Researcher: The target is a transcriptional antiterminator from Gammaproteobacteria, with this sequence: MMPVQPLSCDLHDYIEIACLYSYALKLTLTDSTVINAVAIDTKTSNKQEFIVVKDVKVESGKPEWTDNEHSLVEIPLKSLDKIEALSLNAKFGVIKF

The starting minibinder is: SPEEPKRLRARYRSRLRGVRNDAKALERAFAEILAEDPNLPPDVREFLSDIFEYLVRKARRQQ

In silico complex, binder last:
């Protein structure tokens, strides 16, 4: 069984498309946290990439940033296991990391 | 080959990202790509257009 490959350039591009069109996303994190949020932007800080989202709603897990549903939340891409596009006619369905 | 669209996307995306902080340079680079390769497959062209629009929007916000 082949090991999972590192994040490709294609995955980053789809995240940017999600931000361009403000997709509603379901994000599953590597700690099993599941949230719903709207894609806003990408950000790079200290050679680490983040997705910036708004309107975060927790479906399950123990989120450390739950009190700011109107605030922007930065999620490191390294912490993502899966992103699902919830918006109708999205240009991708599911991205696994 | 199923990898051809990925290679085309990667090649031209690299050029756009190389000037991602300058909206005018992005506009020139995208126009040059379309002129140099007028037979881009439609799905590749649409993908590059989306990345271009995102990068221009981001560059203009930072300028």
């Amino acid at each position: 069984m082949m090991p999972v490959q590192p994040l490709s350039c294609d995955l980053h591009d789809y995240i940017e498309i999600a931000c361009l069109y403000s997709y509603a996303l379901k994000l599953t994190l590597t700690d099993s946290t599941v949230i719903n949020a709207v894609a806003i932007d990408t950000k790079t800080s200290n050679k680490q990439e983040f997705i910036v989202v708004k309107d975060v709603k927790v479906e399950s897990g123990k989120p450390e940033w739950t009190d700011n549903e109107h605030s922007l939340v930065e999620i490191p891409l390294k912490s993502l296991d899966k992103i699902e596009a919830l918006s109708l006619n999205a240009k991708f369905g599911v991205i696994k990391f | 080959s199923p990898e051809e669209p990925k290679r085309l996307r990667a090649r031209y995306r690299s050029r756009l990202r190389g000037v991602r902080n300058d909206a005018k340079a992005l506009e020139r680079a995208f126009a040059e790509i379309l002129a140099e390769d007028p037979n881009l497959p439609p799905d590749v062209r649409e993908f590059l257009s989306d990345i271009f629009e995102y990068l221009v929007r981001k560059a203009r916000r930072q300028q």

Modeller: Every structure and binding effect we discuss is predicted, not measured.

Researcher: The first round puts arginine in place of the binder's Lys58, which forms a salt bridge with target Asp41 and hydrogen-bonds to Thr42's backbone. Does it outperform the starting design?

Modeller: No, predicted binding is on par, so the start remains our working design. Arginine loses the salt bridge but hydrogen-bonds to Thr42, which may compensate.

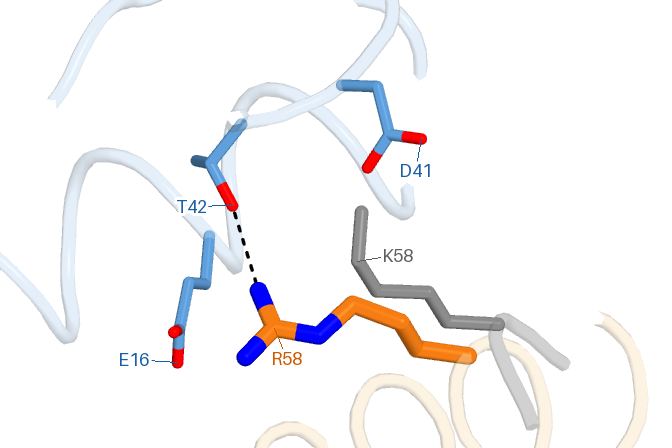
Arginine (orange) in place of Lys58 (gray), with target Glu16, Asp41 and Thr42 in blue. These views use one predicted model apiece and draw its polar contacts as dashes; the text goes by what most predictions agree on, which may be fewer bonds.

Researcher: Binder Arg13 rests against target Cys9 and Asp13, pairing with the latter's charge. Would glutamine in its place be preferred?

Modeller: No, neither is predicted to bind better. Glutamine hydrogen-bonds to Asp13's backbone and touches target Asp13 and Ile17. The binder shifts, and new contacts elsewhere may offset lost salt bridges.

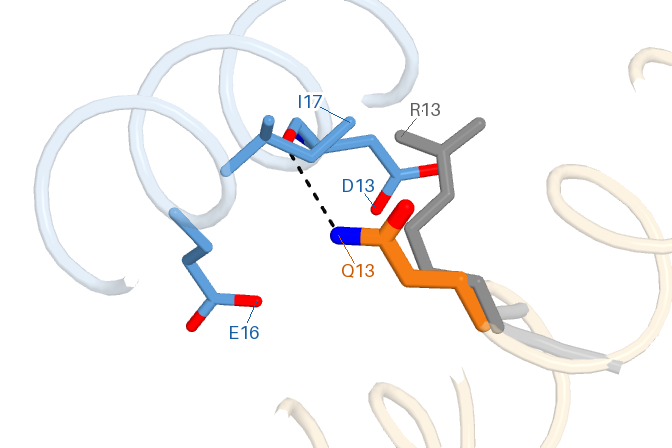
Glutamine in place of Arg13, with the old binder overlaid on the new pose, near target Asp13, Glu16 and Ile17.

Researcher: Binder Lys6 only grazes target Asp10. Does alanine in its place weaken binding?

Modeller: No, computed binding looks unaffected. Alanine makes no lasting contact, and the lysine probably contributes little.

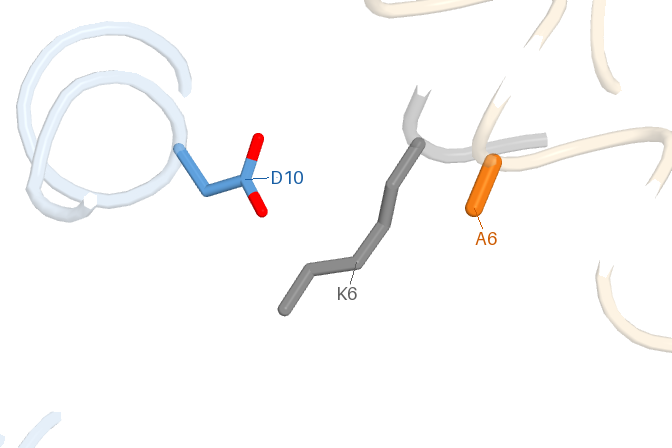
Alanine in place of Lys6, with target Asp10.

Researcher: What comes of glutamate in place of Lys58, the binder's link to target Asp41 and Thr42?

Modeller: Decline, the prediction says. The binder sits differently, with glutamate pairing with target Lys43 but lying near the like-charged Glu74. A positive side chain seems better suited to facing Asp41.

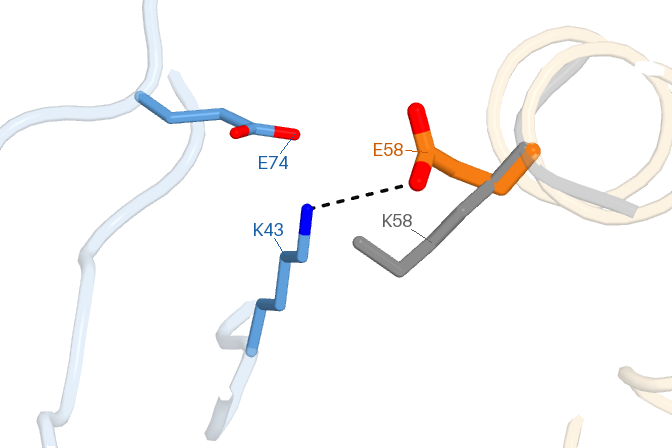
Glutamate in place of Lys58, with the old binder overlaid on the new pose, near target Lys43 and Glu74.

Researcher: Binder Gln62 has no stable contact with the target. Is less affinity retained with arginine in its place?

Modeller: No, predicted affinity is about the same. Arginine finds no partner either, and binder Asp50 loses touch with target Ile17 at no apparent cost.

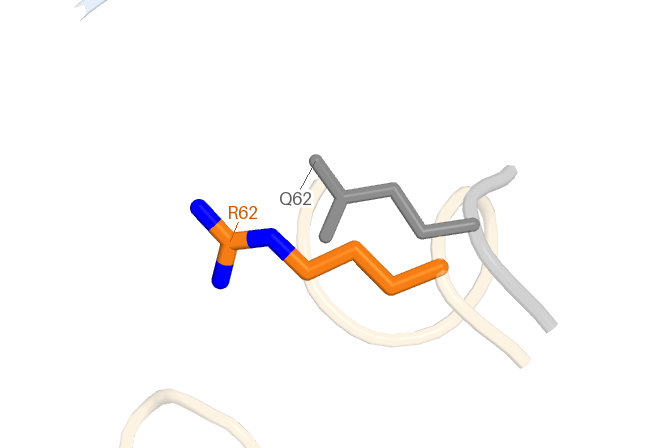
Arginine in place of Gln62, with no target residue near enough to show.

Researcher: Binder Glu46 forms a salt bridge with target Lys91. Does leucine in its place beat the working design?

Modeller: No, it is predicted to underperform. Leucine has no lasting hold on the target, so the lost charge pair is the likely cause.

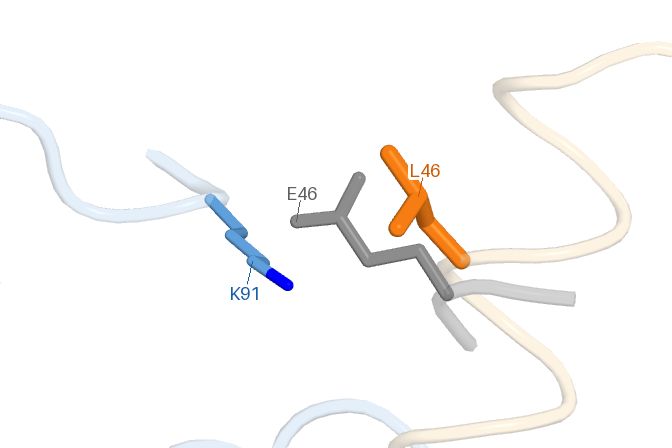
Leucine in place of Glu46, with target Lys91.

Researcher: Binder Tyr54 lies against target Glu16, Cys19 and Leu20 and hydrogen-bonds to Asp41 and Thr42. Would asparagine in its place be preferable?

Modeller: No, the working design is predicted to bind far better. The variant cannot be placed reliably on the target. Asparagine is probably too small to supply the ring's packing or reach the hydroxyl's partners.

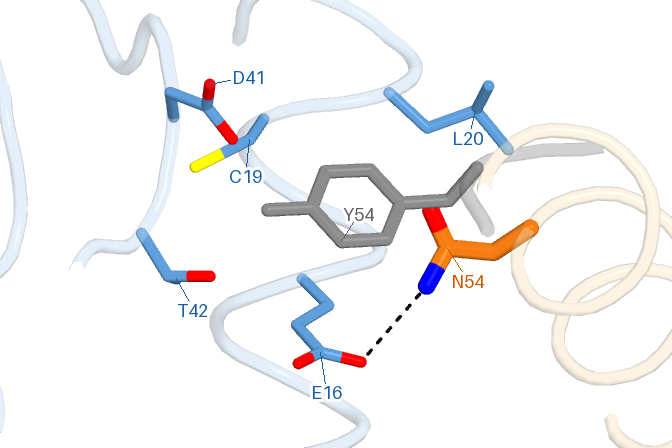
Asparagine in place of Tyr54, with target Glu16, Cys19, Leu20, Asp41 and Thr42.

Researcher: Binder Asp50 touches target Ile17, Leu20 and Tyr21, hydrogen-bonds to Tyr21 and pairs with Lys91. Does methionine in its place weaken binding?

Modeller: Yes, in the prediction it does. Methionine lies against Leu20, Tyr21 and Lys91, but that packing apparently cannot replace the hydrogen bond and salt bridge.

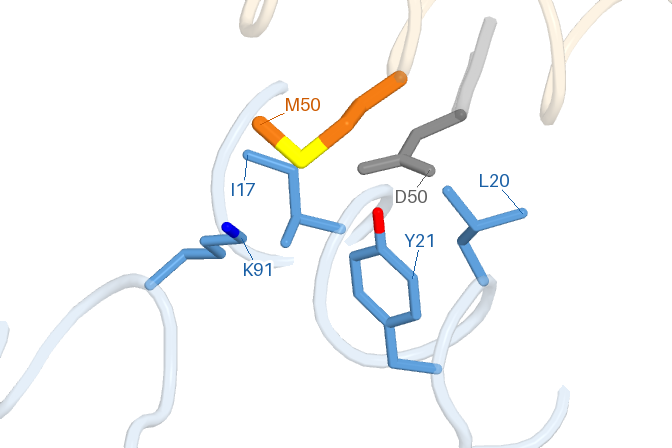
Methionine in place of Asp50, with target Ile17, Leu20, Tyr21 and Lys91.

Researcher: Binder Arg17 forms salt bridges with target Asp13 and Glu16. What word describes the effect of tyrosine in its place?

Modeller: Decline, and a steep one as modelled. No dependable bound arrangement emerges. A bulky neutral ring presumably suits these acids poorly.

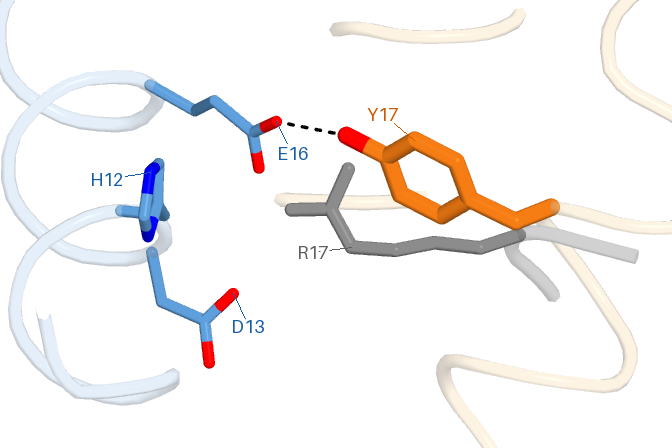
Tyrosine in place of Arg17, with target His12, Asp13 and Glu16.

Researcher: Take leucine in place of Arg13, the binder residue against target Cys9 and Asp13. Does it retain less affinity?

Modeller: Yes, far less is predicted, and where the binder sits is uncertain. Since glutamine is tolerated, the trouble may be lost polarity beside Asp13 more than lost charge.

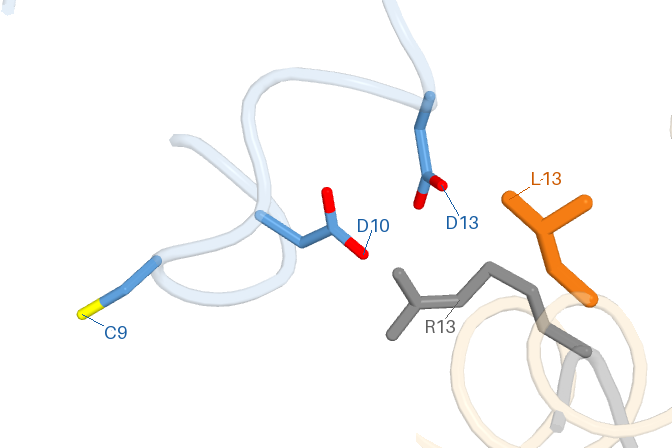
Leucine in place of Arg13, with target Cys9, Asp10 and Asp13.

Researcher: Binder Tyr54 spans the target's helix at Leu20 and its strand at Asp41. Does lysine in its place outperform the working design?

Modeller: No, computed binding is far worse, with no trustworthy placement. Lysine has length but, like asparagine, lacks the ring and hydroxyl that this site seems to need.

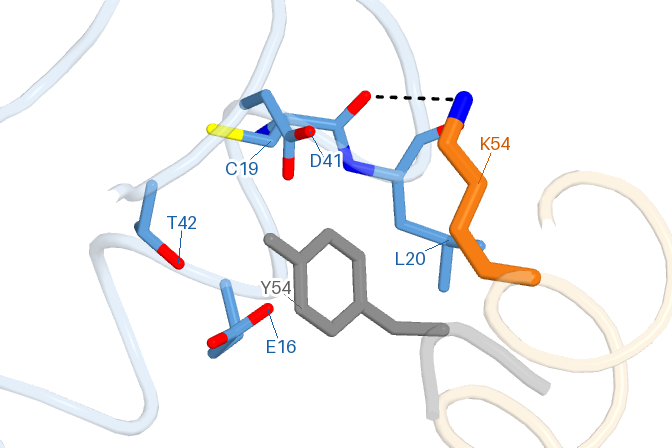
Lysine in place of Tyr54, with target Glu16, Cys19, Leu20, Asp41 and Thr42.

Researcher: Binder Leu55 makes no consistent target contact. Would histidine in its place be preferred?

Modeller: Yes, it is predicted to bind far better, and this becomes the working design. Histidine hydrogen-bonds to target Glu16. Binder Arg13 also gains a salt bridge to target Asp10, and binder Lys58 a hydrogen bond to target Thr42. Giving Glu16 a new polar partner may steady the wider interface.

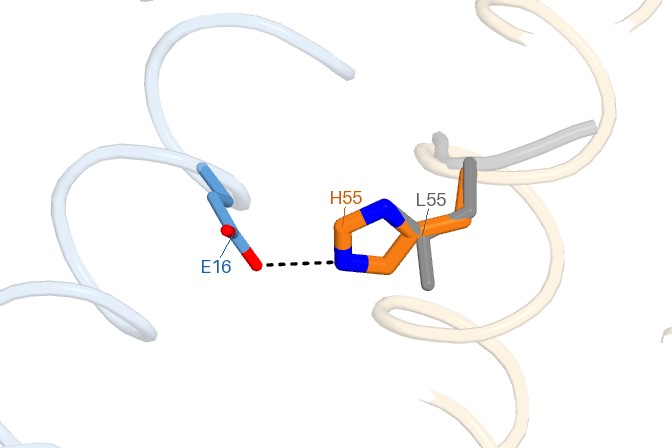
Histidine in place of Leu55, with target Glu16.

Researcher: With His55 kept, does leucine in place of Glu53, which leans on target Leu20, weaken binding?

Modeller: No, modelled binding looks unchanged, so Glu53 stays. Leucine also touches Leu20, suggesting that this contact needs no charge.

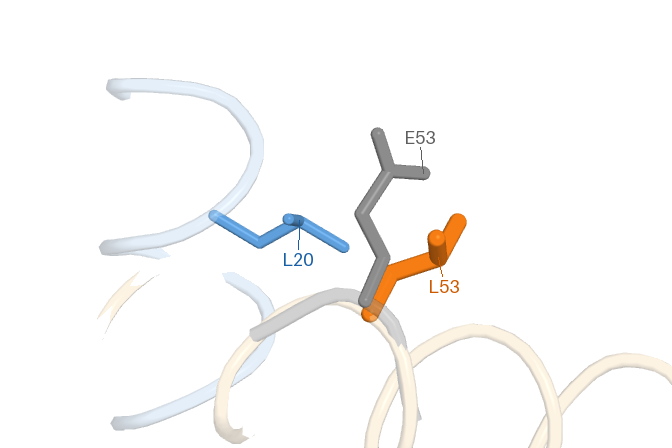
Leucine in place of Glu53, with target Leu20.

Researcher: Binder Arg13 now pairs with target Asp10 and Asp13 while touching Cys9. What does asparagine in its place bring?

Modeller: Decline, by prediction. Asparagine offers only a hydrogen bond to Asp13. Together with the glutamine and leucine rounds, though both precede His55, this suggests a need for reach as well as polarity.

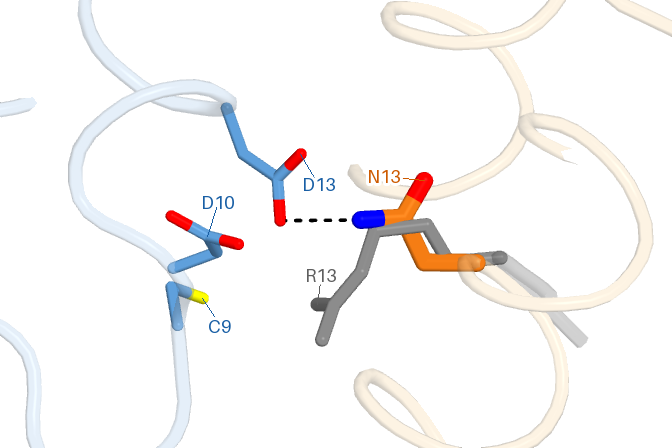
Asparagine in place of Arg13, with target Cys9, Asp10 and Asp13.

Researcher: Does the binder retain less affinity with lysine in place of Arg17, which bridges target Asp13 and Glu16?

Modeller: No, it is predicted to hold more, and the change is kept. Lysine makes the same salt bridges, while binder Lys58 loses its added hydrogen bond to target Thr42. These contacts do not explain the gain.

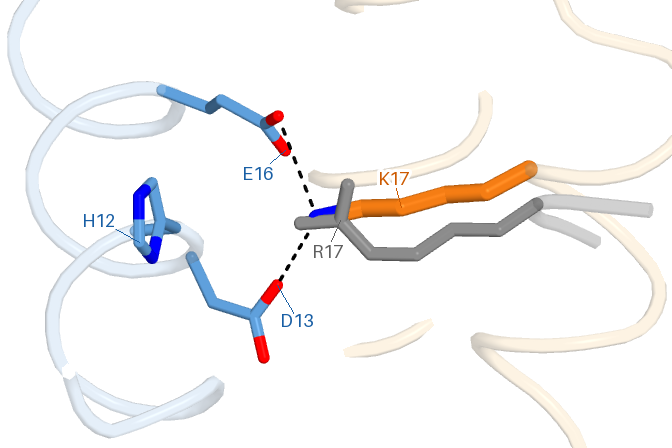
Lysine in place of Arg17, with target His12, Asp13 and Glu16.

Researcher: Binder Ile51 sits against target Asp13. Does tryptophan in its place outdo the working design?

Modeller: No, its predicted binding is far worse. Tryptophan still touches Asp13 and hydrogen-bonds to it and target Glu16, but binder Lys17 loses its salt bridges to them, and binder Asp50 no longer touches target Leu20. The large ring probably crowds out better interactions.

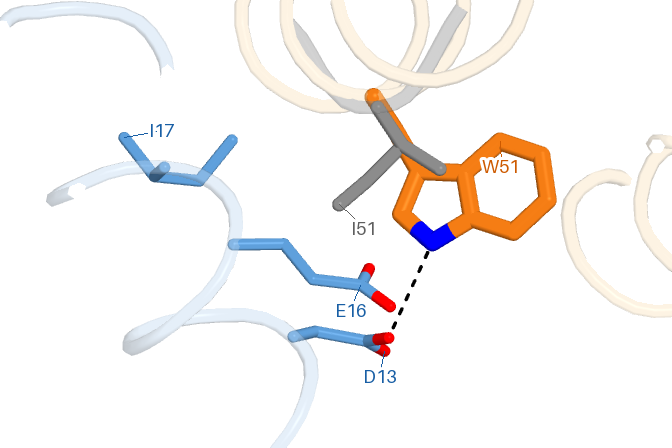
Tryptophan in place of Ile51, with target Asp13, Glu16 and Ile17.

Researcher: Binder Phe47 rests on target Asp13 and Ile17. Would histidine in its place be favored?

Modeller: Yes, it is expected to bind better, and it is kept. Histidine hydrogen-bonds to Asp13 and lies against it and target Tyr14, while binder His55 gains packing against target Glu16. A polar ring likely suits the aspartate better than a greasy one.

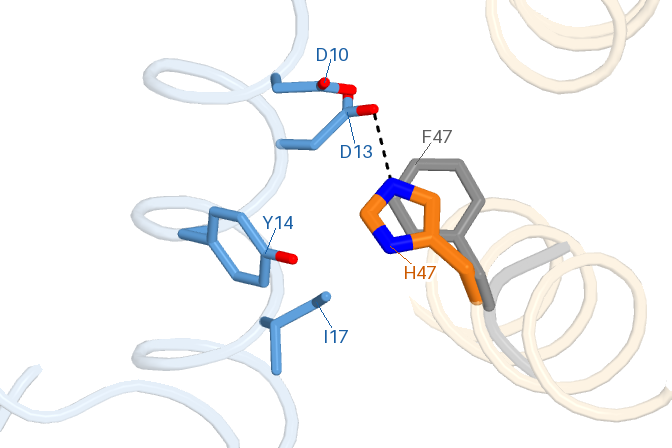
Histidine in place of Phe47, with target Asp10, Asp13, Tyr14 and Ile17.

Researcher: Which design is best overall?

Modeller: The one carrying Lys17, His47 and His55, which has a confidently modelled interface and is predicted to bind far better than the start: SPEEPKRLRARYRSRLKGVRNDAKALERAFAEILAEDPNLPPDVREHLSDIFEYHVRKARRQQ

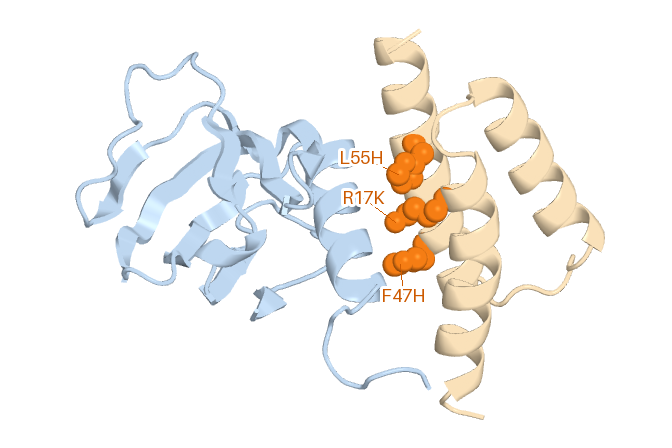
The whole final complex, target pale blue and binder pale orange, with the changed side chains as orange spheres.

Researcher: What does this target want from a binder?

Modeller: The predictions favor positive or hydrogen-bonding partners for the target's acidic Asp10, Asp13 and Glu16. On the binder, that means a long polar residue such as arginine at 13, a positive one at 17, preferably lysine, and histidines at 47 and 55, with 55 giving the largest gain.

They also favor keeping binder Tyr54 for its packing and hydrogen bonds, acids at 46 and 50 facing target Lys91, a positive residue at 58 near target Asp41 and Thr42, and the modest bulk of isoleucine at 51. Binder positions 6, 53 and 62 tolerate the changes tried.

They disfavor giving up the tyrosine at 54, putting greasy side chains at 13, 46 or 50, reversing the charge at 58, and introducing large rings at 17 or 51.